The target was an acylphosphatase from Schleiferiaceae, whose sequence may be one domain of the protein: MFKCIKAKVYGKVQGVYFRQYTLLKARELNLVGYVRNEPDGTVLTYAQGFDDQLQEFIKFLHEGSPASHVERVEWEYVPLHFFQNFQVIR
The binder was a nanobody, numbered sequentially along the chain shown, and the starting design read: QVQLQESGGGVVGPGGSLRLACAFSGRTSDIIVTAWFRQTPGEERDFVAAILWSNGETSYGDFVEGRFTITRDNAKNTVNLQMNFLKPEDTADYYCAAIVQLPSGALRSYWGQGTQVTVSS

Here is the predicted structure of the unmutated complex.
């Protein structure tokens, strides 16, 4: 199963290196996509790859970075997108 | 490296049909997904359809509404998009793309040049 997900992460998730840990995890799992801080204080991420790896990525999103406190992860399958790599976006 | 070339675009009336083809050349052994996207000038590319090379599983964008069928022809080394009941809003440039998994496990994407579909009233 090759899929794409969109996820929005709520909690203490900005200013805590969340995006950098997300990048490292995505590379470990051979995923493409991006991660971005949103104006509302959340983190948005798109990840694309094999579904087994996407499920591991979602588990990471619930854990977050060491300095973070994740309250909620909302995610859904979305249509495929074109990504060349995994990027942190400002 | 894989190269992709689309064909089959053209002009049709509403309700008409077209069959697009994506022909592959170069190294195709590592392709895992072939997909069709479409684009109107000034807009982002919309997902149309995809086919998984390993088992033939398909997926479609919501706007397709059962009108398009993606298939893979191993003998001709093509992936085809049969488009039926075409509407003016289907007018766009249609691109095929291949997603390749490298030996490292990393994913790479390759695009064709596009083929224009015009549905005129």
């Amino acid at each position: 199963m090759f899929k794409c997900i969109k996820a929005k992460v709520y909690g203490k998730v900005q200013g805590v290196y969340f995006r950098q840990y997300t990048l490292l995890k995505a590379r470990e799992l051979n995923l493409v996509g991006y991660v971005r801080n949103e104006p509302d204080g959340t983190v948005l991420t798109y990840a694309q790859g094999f579904d087994d790896q996407l499920q591991e990525f979602i588990k990471f999103l619930h854990e977050g970075s060491p300095a973070s406190h994740v309250e909620r992860v909302e995610w859904e399958y979305v249509p495929l997108h074109f990504f060349q790599n995994f990027q942190v976006i400002r | 490296q894989v190269q992709l070339q689309e064909s089959g675009g053209g002009v049709v009336g509403p309700g008409g049909s077209l069959r697009l083809a994506c022909a592959f050349s170069g190294r195709t052994s590592d392709i895992i997904v072939t997909a069709w996207f479409r684009q109107t000038p000034g807009e982002e590319r919309d997902f149309v359809a995809a086919i998984l090379w390993s088992n033939g599983e398909t997926s479609y964008g919501d706007f397709v509404e059962g009108r398009f069928t993606i298939t893979r022809d191993n003998a001709k080394n093509t992936v085809n998009l049969q488009m039926n009941f075409l509407k003016p809003e289907d007018t766009a440039d249609y691109y095929c793309a291949a997603i390749v998994q490298l030996p490292s496990g990393a994913l790479r994407s390759y695009w064709g040049q596009g083929t224009q579909v015009t549905v005129s009233s």

The site on the target was mostly nonpolar. Phe2, Val32 and Phe50 lay on strands, while Met1, Pro79, Leu80 and Phe82 lay in loops, with polar residues such as Asn30 and Gln84 at the edges. In the starting design, CDR1 contributed Ile32, against Phe2 and Phe50, and Val33, against Phe2. Framework residues Phe37 and Trp111 contacted Phe82, and Phe47 covered Pro79 and Leu80. From CDR2, Glu57 lay against Met1. In CDR3, Ala97 met Phe82, Ile99 met Phe2, Gln101 met Phe50, and Leu107 sat between Phe2 and Val32.

Every statement about binding below comes from a model and not from an experiment, and the structures are computed too. Each candidate was compared with the best design so far, called the baseline.

The first candidate carried E57S/G105E/S109D. Glu57 in CDR2 rested on Met1. In CDR3, Gly105 only grazed Asn30, and Ser109 made slight contact with Phe82, Phe83 and Gln84. The candidate was expected to be a much weaker binder, so the baseline was kept. None of the three new side chains was placed with confidence, and their effects cannot be separated. Two added acidic groups may have suited this largely uncharged surface poorly.

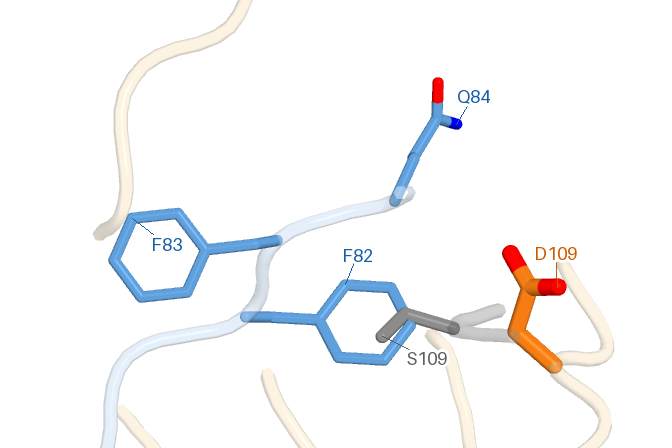
Close-up of S109D, with the old side chain in gray, the new one in orange and target residues Phe82, Phe83 and Gln84 in blue. Each close-up shows one of several predicted models, with close polar atoms joined by dashes; the text counts only contacts that most of the models share.

The next mutation was L107I, in CDR3, where Leu107 packed against Phe2 and Val32. Predicted binding was essentially unchanged, and the baseline stayed as it was. Ile107 kept Val32 and exchanged Phe2 for Asn30. The two side chains are equally nonpolar and similar in size, which probably explains the small effect.

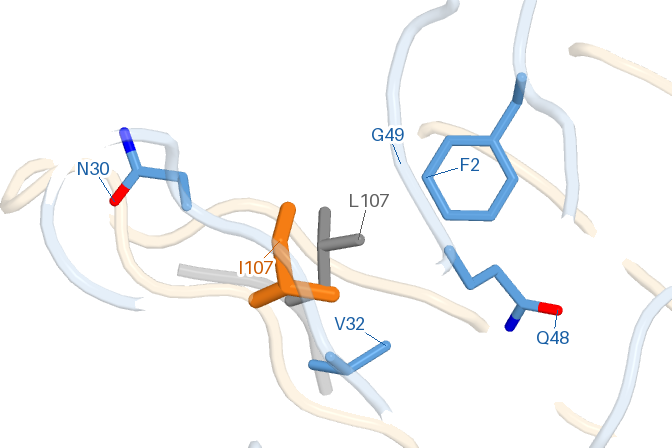
Close-up of L107I beside target residues Phe2, Asn30 and Val32.

A97V/I99V/L107N changed three CDR3 positions together. Ala97 touched Phe82, Ile99 touched Phe2, and Leu107 touched both Phe2 and Val32. This candidate came out far behind in the prediction and was not carried forward. The model settled on no reliable position for the new side chains. Polar Asn107 in a nonpolar setting may have contributed, but the combination does not show which mutation mattered.

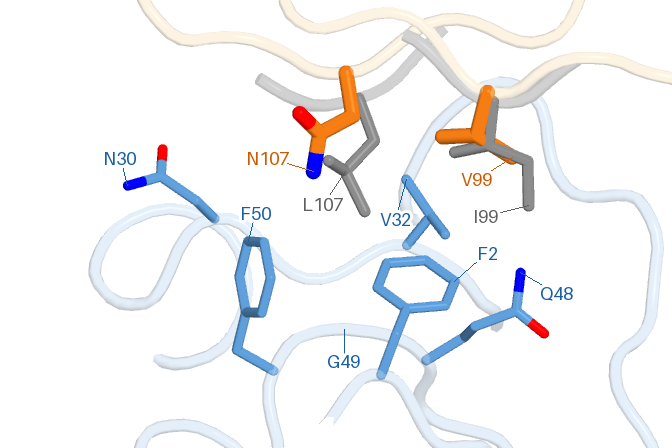
Close-up of L107N and I99V, laid onto the earlier design's pose, near target residues Phe2, Val32 and Phe50.

Q101W altered a CDR3 residue whose side chain lay against Phe50. It was a much poorer predicted binder, and the baseline was retained. Trp101 had no dependable modelled position, so its contacts cannot account for the result. The bulk of the indole may have been hard to fit beside Phe50.

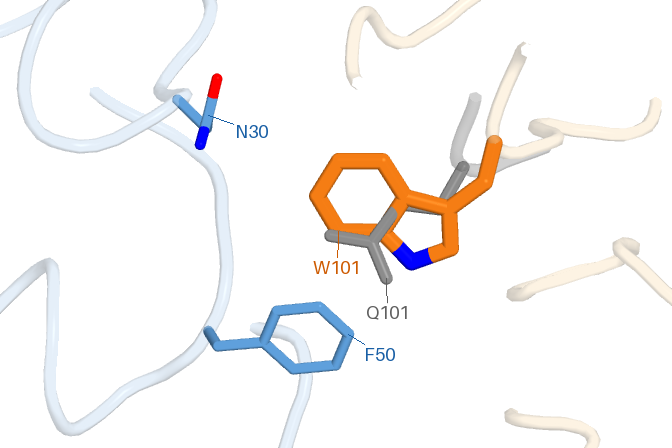
Close-up of Q101W near target residues Asn30 and Phe50.

A97L enlarged a small CDR3 residue that sat against Phe82. Predicted binding was weaker, though not drastically so, and the baseline did not change. The placement of Leu97 was uncertain. The likely reason is size, since the larger side chain would need room that alanine did not.

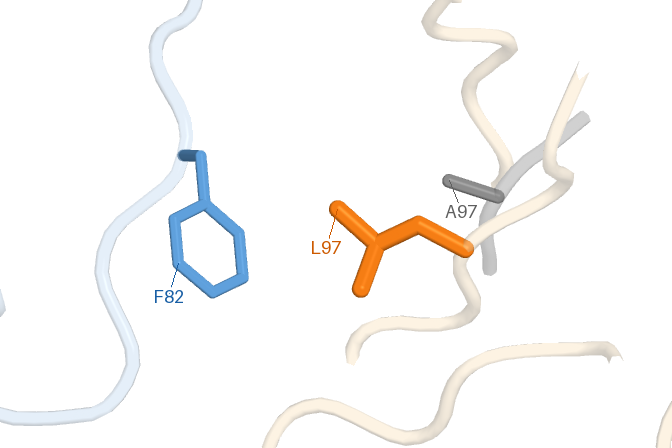
Close-up of A97L at target residue Phe82.

Q101Y/L107V/R108H again combined CDR3 mutations. Gln101 contacted Phe50, Leu107 contacted Phe2 and Val32, and Arg108 had no lasting contact with the target. The candidate was expected to be a weaker binder and was set aside. All three replacements lacked a trustworthy position. Valine is smaller than leucine and may have filled the space by Phe2 and Val32 less well, but the loss cannot be assigned to any one mutation.

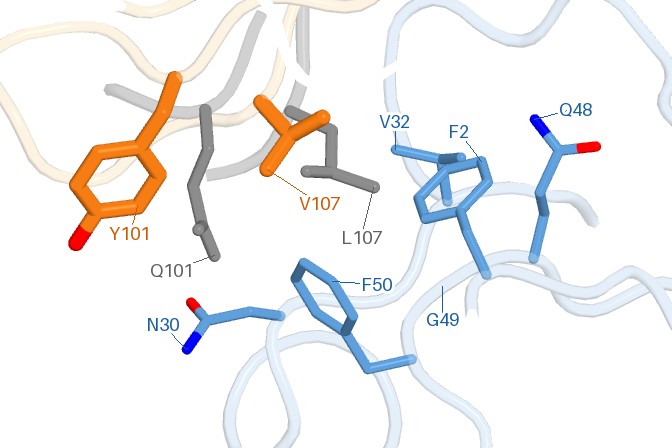
Close-up of L107V and Q101Y, laid onto the earlier design's pose, near target residues Phe2, Val32 and Phe50.

V33L lengthened a CDR1 side chain that had rested on Phe2. It came out far ahead in the prediction and became the new baseline. Leu33 now packed against Leu80 and Phe82. Elsewhere, Phe47 gained His81, Glu57 gained Leu80, and Ser109 gained Gln84. A larger nonpolar side chain probably covered this greasy part of the target better than valine had.

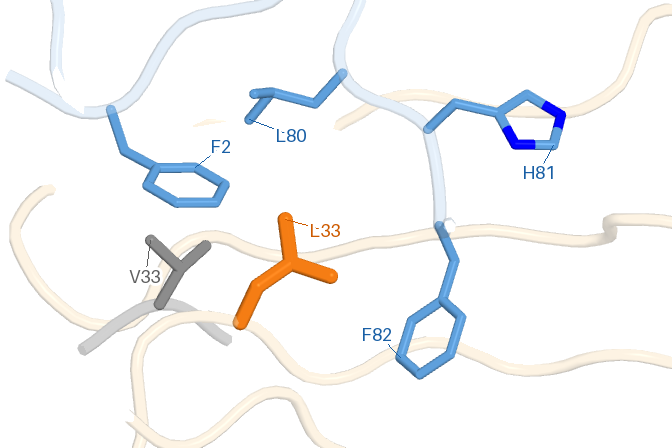
Close-up of V33L among target residues Phe2, Leu80, His81 and Phe82.

N55D/I99Q/Q101R was built on that baseline. Asn55 in CDR2 had no lasting target contact, Ile99 now lay against Phe82, and Gln101 lay against Phe50. The candidate was expected to be a far stronger binder, and all three mutations were carried forward. Gln99 stayed on Phe82, and its side chain hydrogen-bonded to the backbone of Phe83. Arg101 kept Phe50, while Asp55 made slight contact with Met1. Leu33 lost Leu80, and Trp111 lost its packing on Gln84. The new hydrogen bond is a plausible source of the gain, although the three mutations were never tested apart.

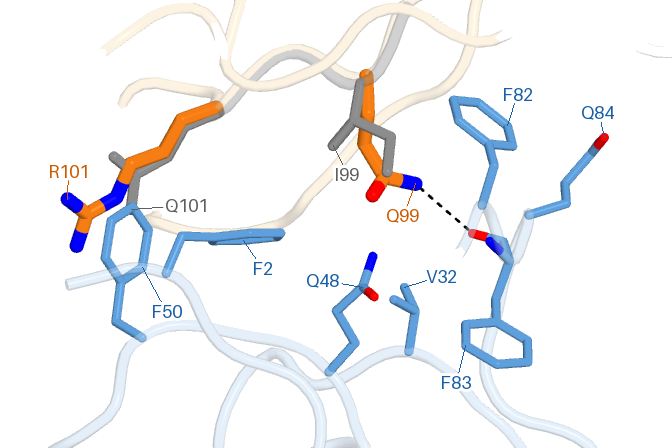
Close-up of I99Q and Q101R near target residues Phe50, Phe82 and Phe83.

L33F/D55G/L107P touched three loops. Leu33 packed on Phe82, Asp55 brushed Met1, and Leu107 held Phe2 and Val32. Predicted binding was much weaker, and the baseline stood. No replacement was positioned with confidence. Proline restricts the backbone and may have disturbed CDR3, but the shares of the three mutations remain unknown.

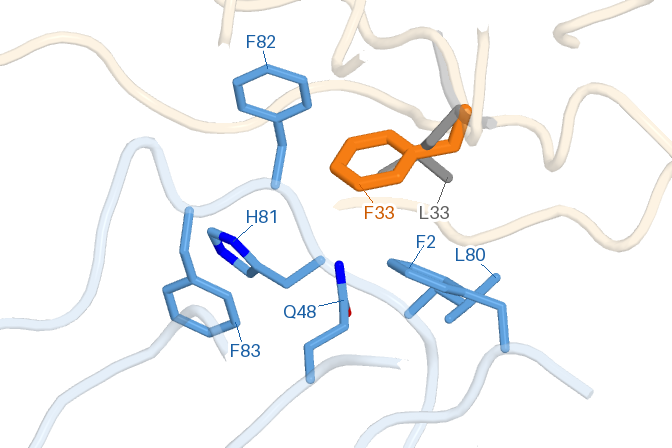
Close-up of L33F, laid onto the earlier design's pose, near target residues Phe2, Leu80 and Phe82.

L52I exchanged one aliphatic CDR2 residue for another at a position packed against Phe2 and Leu80. It was a much poorer predicted binder, leaving the baseline in place. Ile52 touched the same two residues, so the contacts do not explain the loss. Its different branching may have fitted less well.

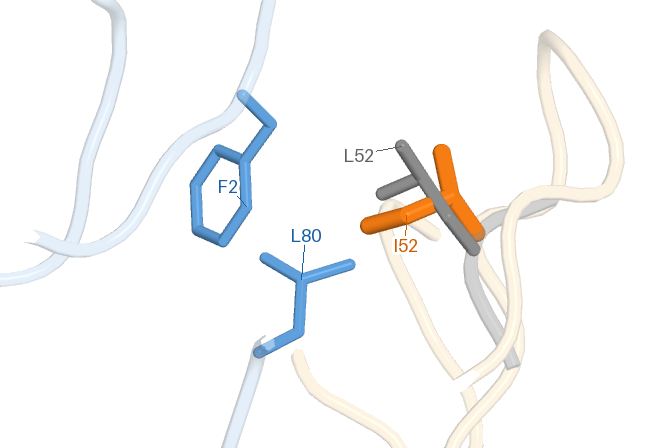
Close-up of L52I against target residues Phe2 and Leu80.

L33P returned to the CDR1 position where leucine lay on Phe82. The candidate came out behind in the prediction, and the baseline was kept. Pro33 touched both Phe2 and Phe82, and Ala50 gained Leu80 while Glu57 lost it. Counting contacts therefore does not account for the drop; proline's rigidity is one possible cause.

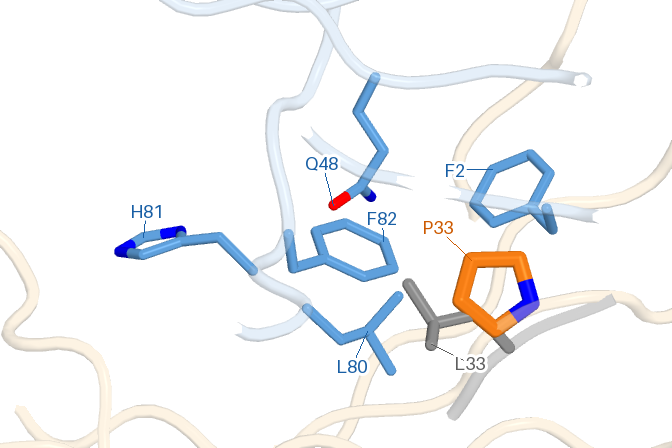
Close-up of L33P near target residues Phe2, Leu80 and Phe82.

S59A/R101M/L107N spanned CDR2 and CDR3. Ser59 packed on Pro79 and Leu80, and its side chain hydrogen-bonded to the backbone of Leu80. Arg101 lay on Phe50, and Leu107 on Phe2 and Val32. The candidate was expected to be a much weaker binder and was not adopted. Ala59 kept its packing but lost the hydrogen bond, as alanine has no hydroxyl. Met101 stayed on Phe50. Asn107 kept Val32, lost Phe2, and bonded through its side chain to the backbone of Asn30. Trp111 gained packing on Gln84, while Gln99 lost its hydrogen bond to Phe83. The lost polar contacts fit the prediction, but no single mutation can be blamed.

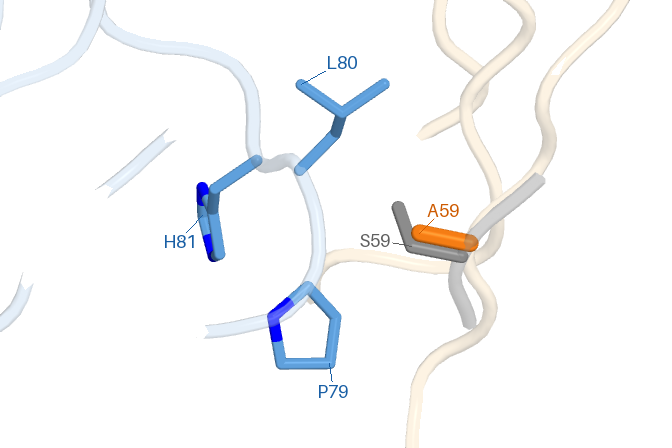
Close-up of S59A near target residues Pro79, Leu80 and His81.

A35L placed a larger side chain in CDR1, where Ala35 packed against Phe82. Predicted binding was far weaker, and the baseline remained. Leu35 could not be placed reliably. Excess bulk in a space that suited alanine is the simplest explanation.

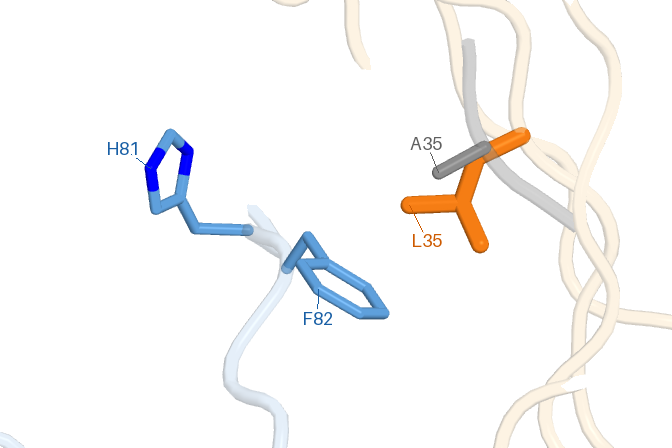
Close-up of A35L near target residues His81 and Phe82.

L107T tested a smaller, more polar residue where Leu107 packed on Phe2 and Val32. Standing alone, the mutation came out far behind in the prediction, and the baseline was unchanged. Thr107 kept only slight contact with Val32, and Trp111 lost its hydrogen bond with Gln84. Reduced nonpolar cover over Phe2 and Val32 probably explains much of the loss.

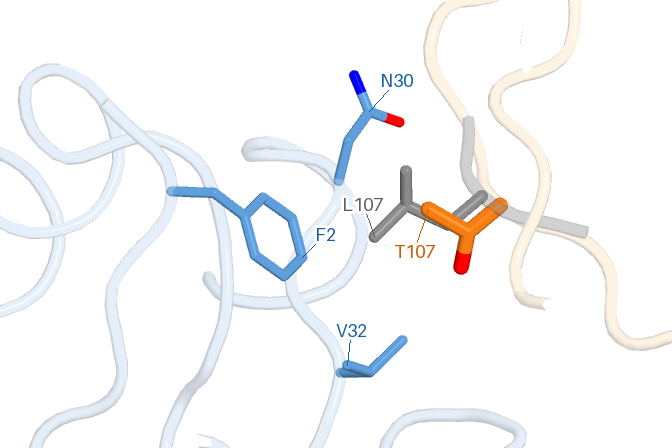
Close-up of L107T near target residues Phe2, Asn30 and Val32.

A35L/S59N/S109R brought together changes in all three loops. Ala35 lay on Phe82. Ser59 packed on Pro79 and Leu80 and hydrogen-bonded to the latter's backbone, and Ser109 packed on Phe82 and Gln84. This was a much poorer predicted binder and was not kept. The three new side chains had no settled positions. A35L alone had already been costly in the prediction, and all three replacements were bulkier, so crowding is likely, though the effects of S59N and S109R stay unresolved.

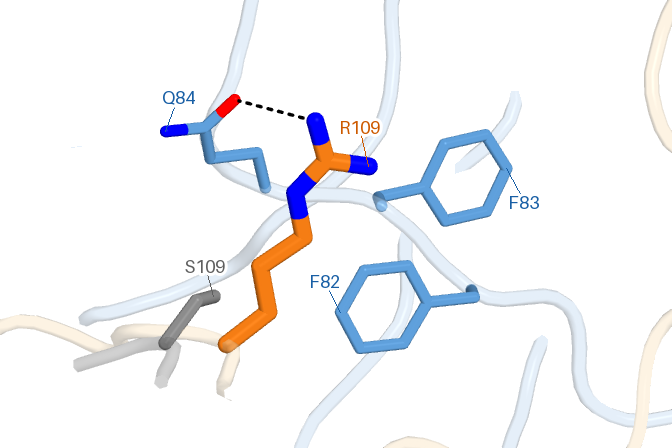
Close-up of S109R near target residues Phe82, Phe83 and Gln84.

L33I kept a nonpolar side chain at the CDR1 position resting on Phe82. The prediction showed no meaningful difference, and the baseline was left alone. Ile33 touched Leu80 as well as Phe82. Its size and polarity are close to those of leucine, which fits the similar outcome.

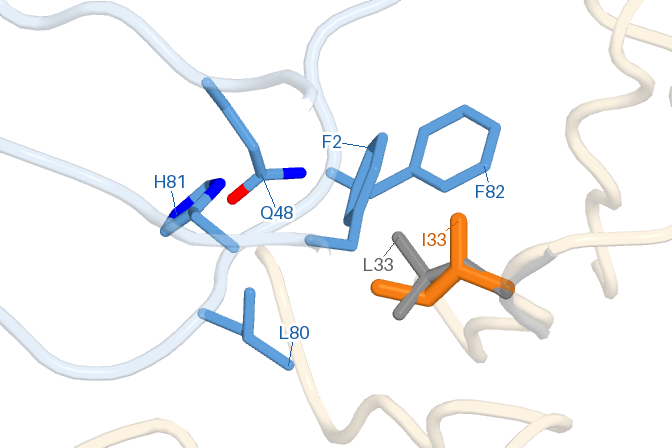
Close-up of L33I near target residues Phe2, Leu80 and Phe82.

I32R/A97L/L107M replaced Ile32 of CDR1, which packed on Phe2, along with two CDR3 residues: Ala97, on Phe82, and Leu107, on Phe2 and Val32. The candidate was expected to bind much more weakly, and the baseline held. None of the replacements was confidently placed. Putting a charge beside Phe2 may have been unfavorable, but the mutations cannot be ranked against one another.

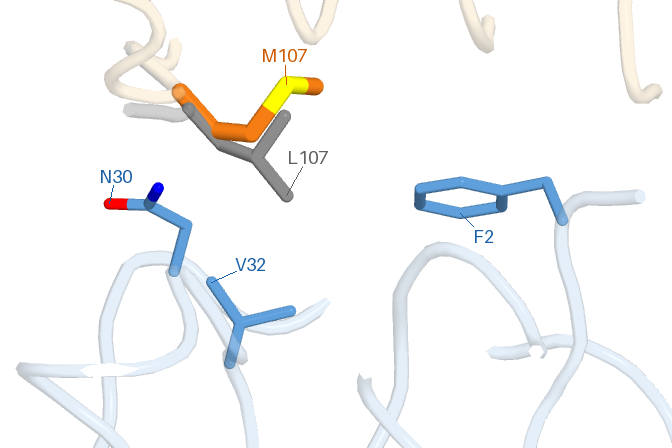
Close-up of L107M, laid onto the earlier design's pose, near target residues Phe2, Asn30 and Val32.

A98P affected a CDR3 residue that made only slight contact with Phe82. Predicted binding was far weaker, and the baseline was not replaced. Pro98 had no lasting target contact, Ser59 lost Pro79, and Trp111 lost its hydrogen bond with Gln84. Proline's restricted backbone may have disturbed the loop and its neighbors.

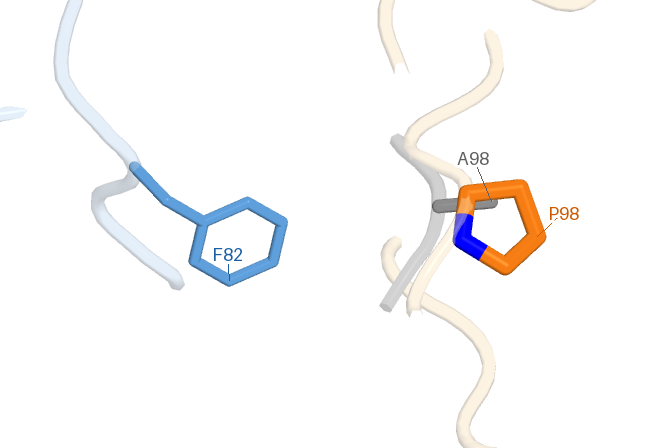
Close-up of A98P near target residue Phe82.

The best design of the series was therefore the baseline carrying V33L/N55D/I99Q/Q101R, predicted to bind far more strongly than the starting nanobody: QVQLQESGGGVVGPGGSLRLACAFSGRTSDIILTAWFRQTPGEERDFVAAILWSDGETSYGDFVEGRFTITRDNAKNTVNLQMNFLKPEDTADYYCAAQVRLPSGALRSYWGQGTQVTVSS

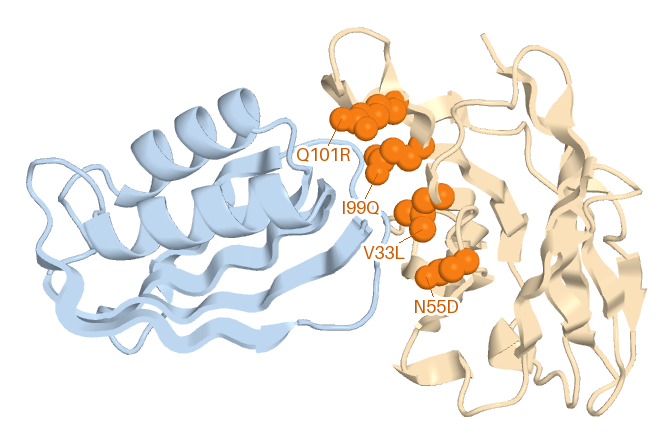
The whole final complex, with the target in pale blue, the binder in pale orange and the side chains that differ from the start as orange spheres.

Taken together, the predictions favor a binder that covers the target's nonpolar patch closely and adds a few well-placed polar contacts. Around Phe82, position 33 favored leucine or isoleucine over valine or proline; phenylalanine was tried only in combination. Positions 35 and 97 favored alanine, since leucine was predicted to be worse at each. Position 107, facing Phe2 and Val32, called for leucine or isoleucine. Threonine was much poorer there, and the valine, asparagine, proline and methionine variants all came in weaker combinations. Leucine was preferred at position 52, against Phe2 and Leu80, for reasons the contacts do not reveal.

Among polar positions, Gln99 combined packing on Phe82 with a hydrogen bond to the backbone of Phe83, and Arg101 lay on Phe50. Both arrived in a favorable combination, so their separate worth is uncertain, but tryptophan at 101 was clearly disfavored. Ser59, bonded to the backbone of Leu80, and the small Ser109, near Phe82 and Gln84, are best kept, although their replacements were tested only alongside other mutations. The same doubt applies to keeping Ile32 nonpolar beside Phe2. The main things to avoid are added bulk at 35 and 97, lost nonpolar cover at 107, and proline at 33 or 98.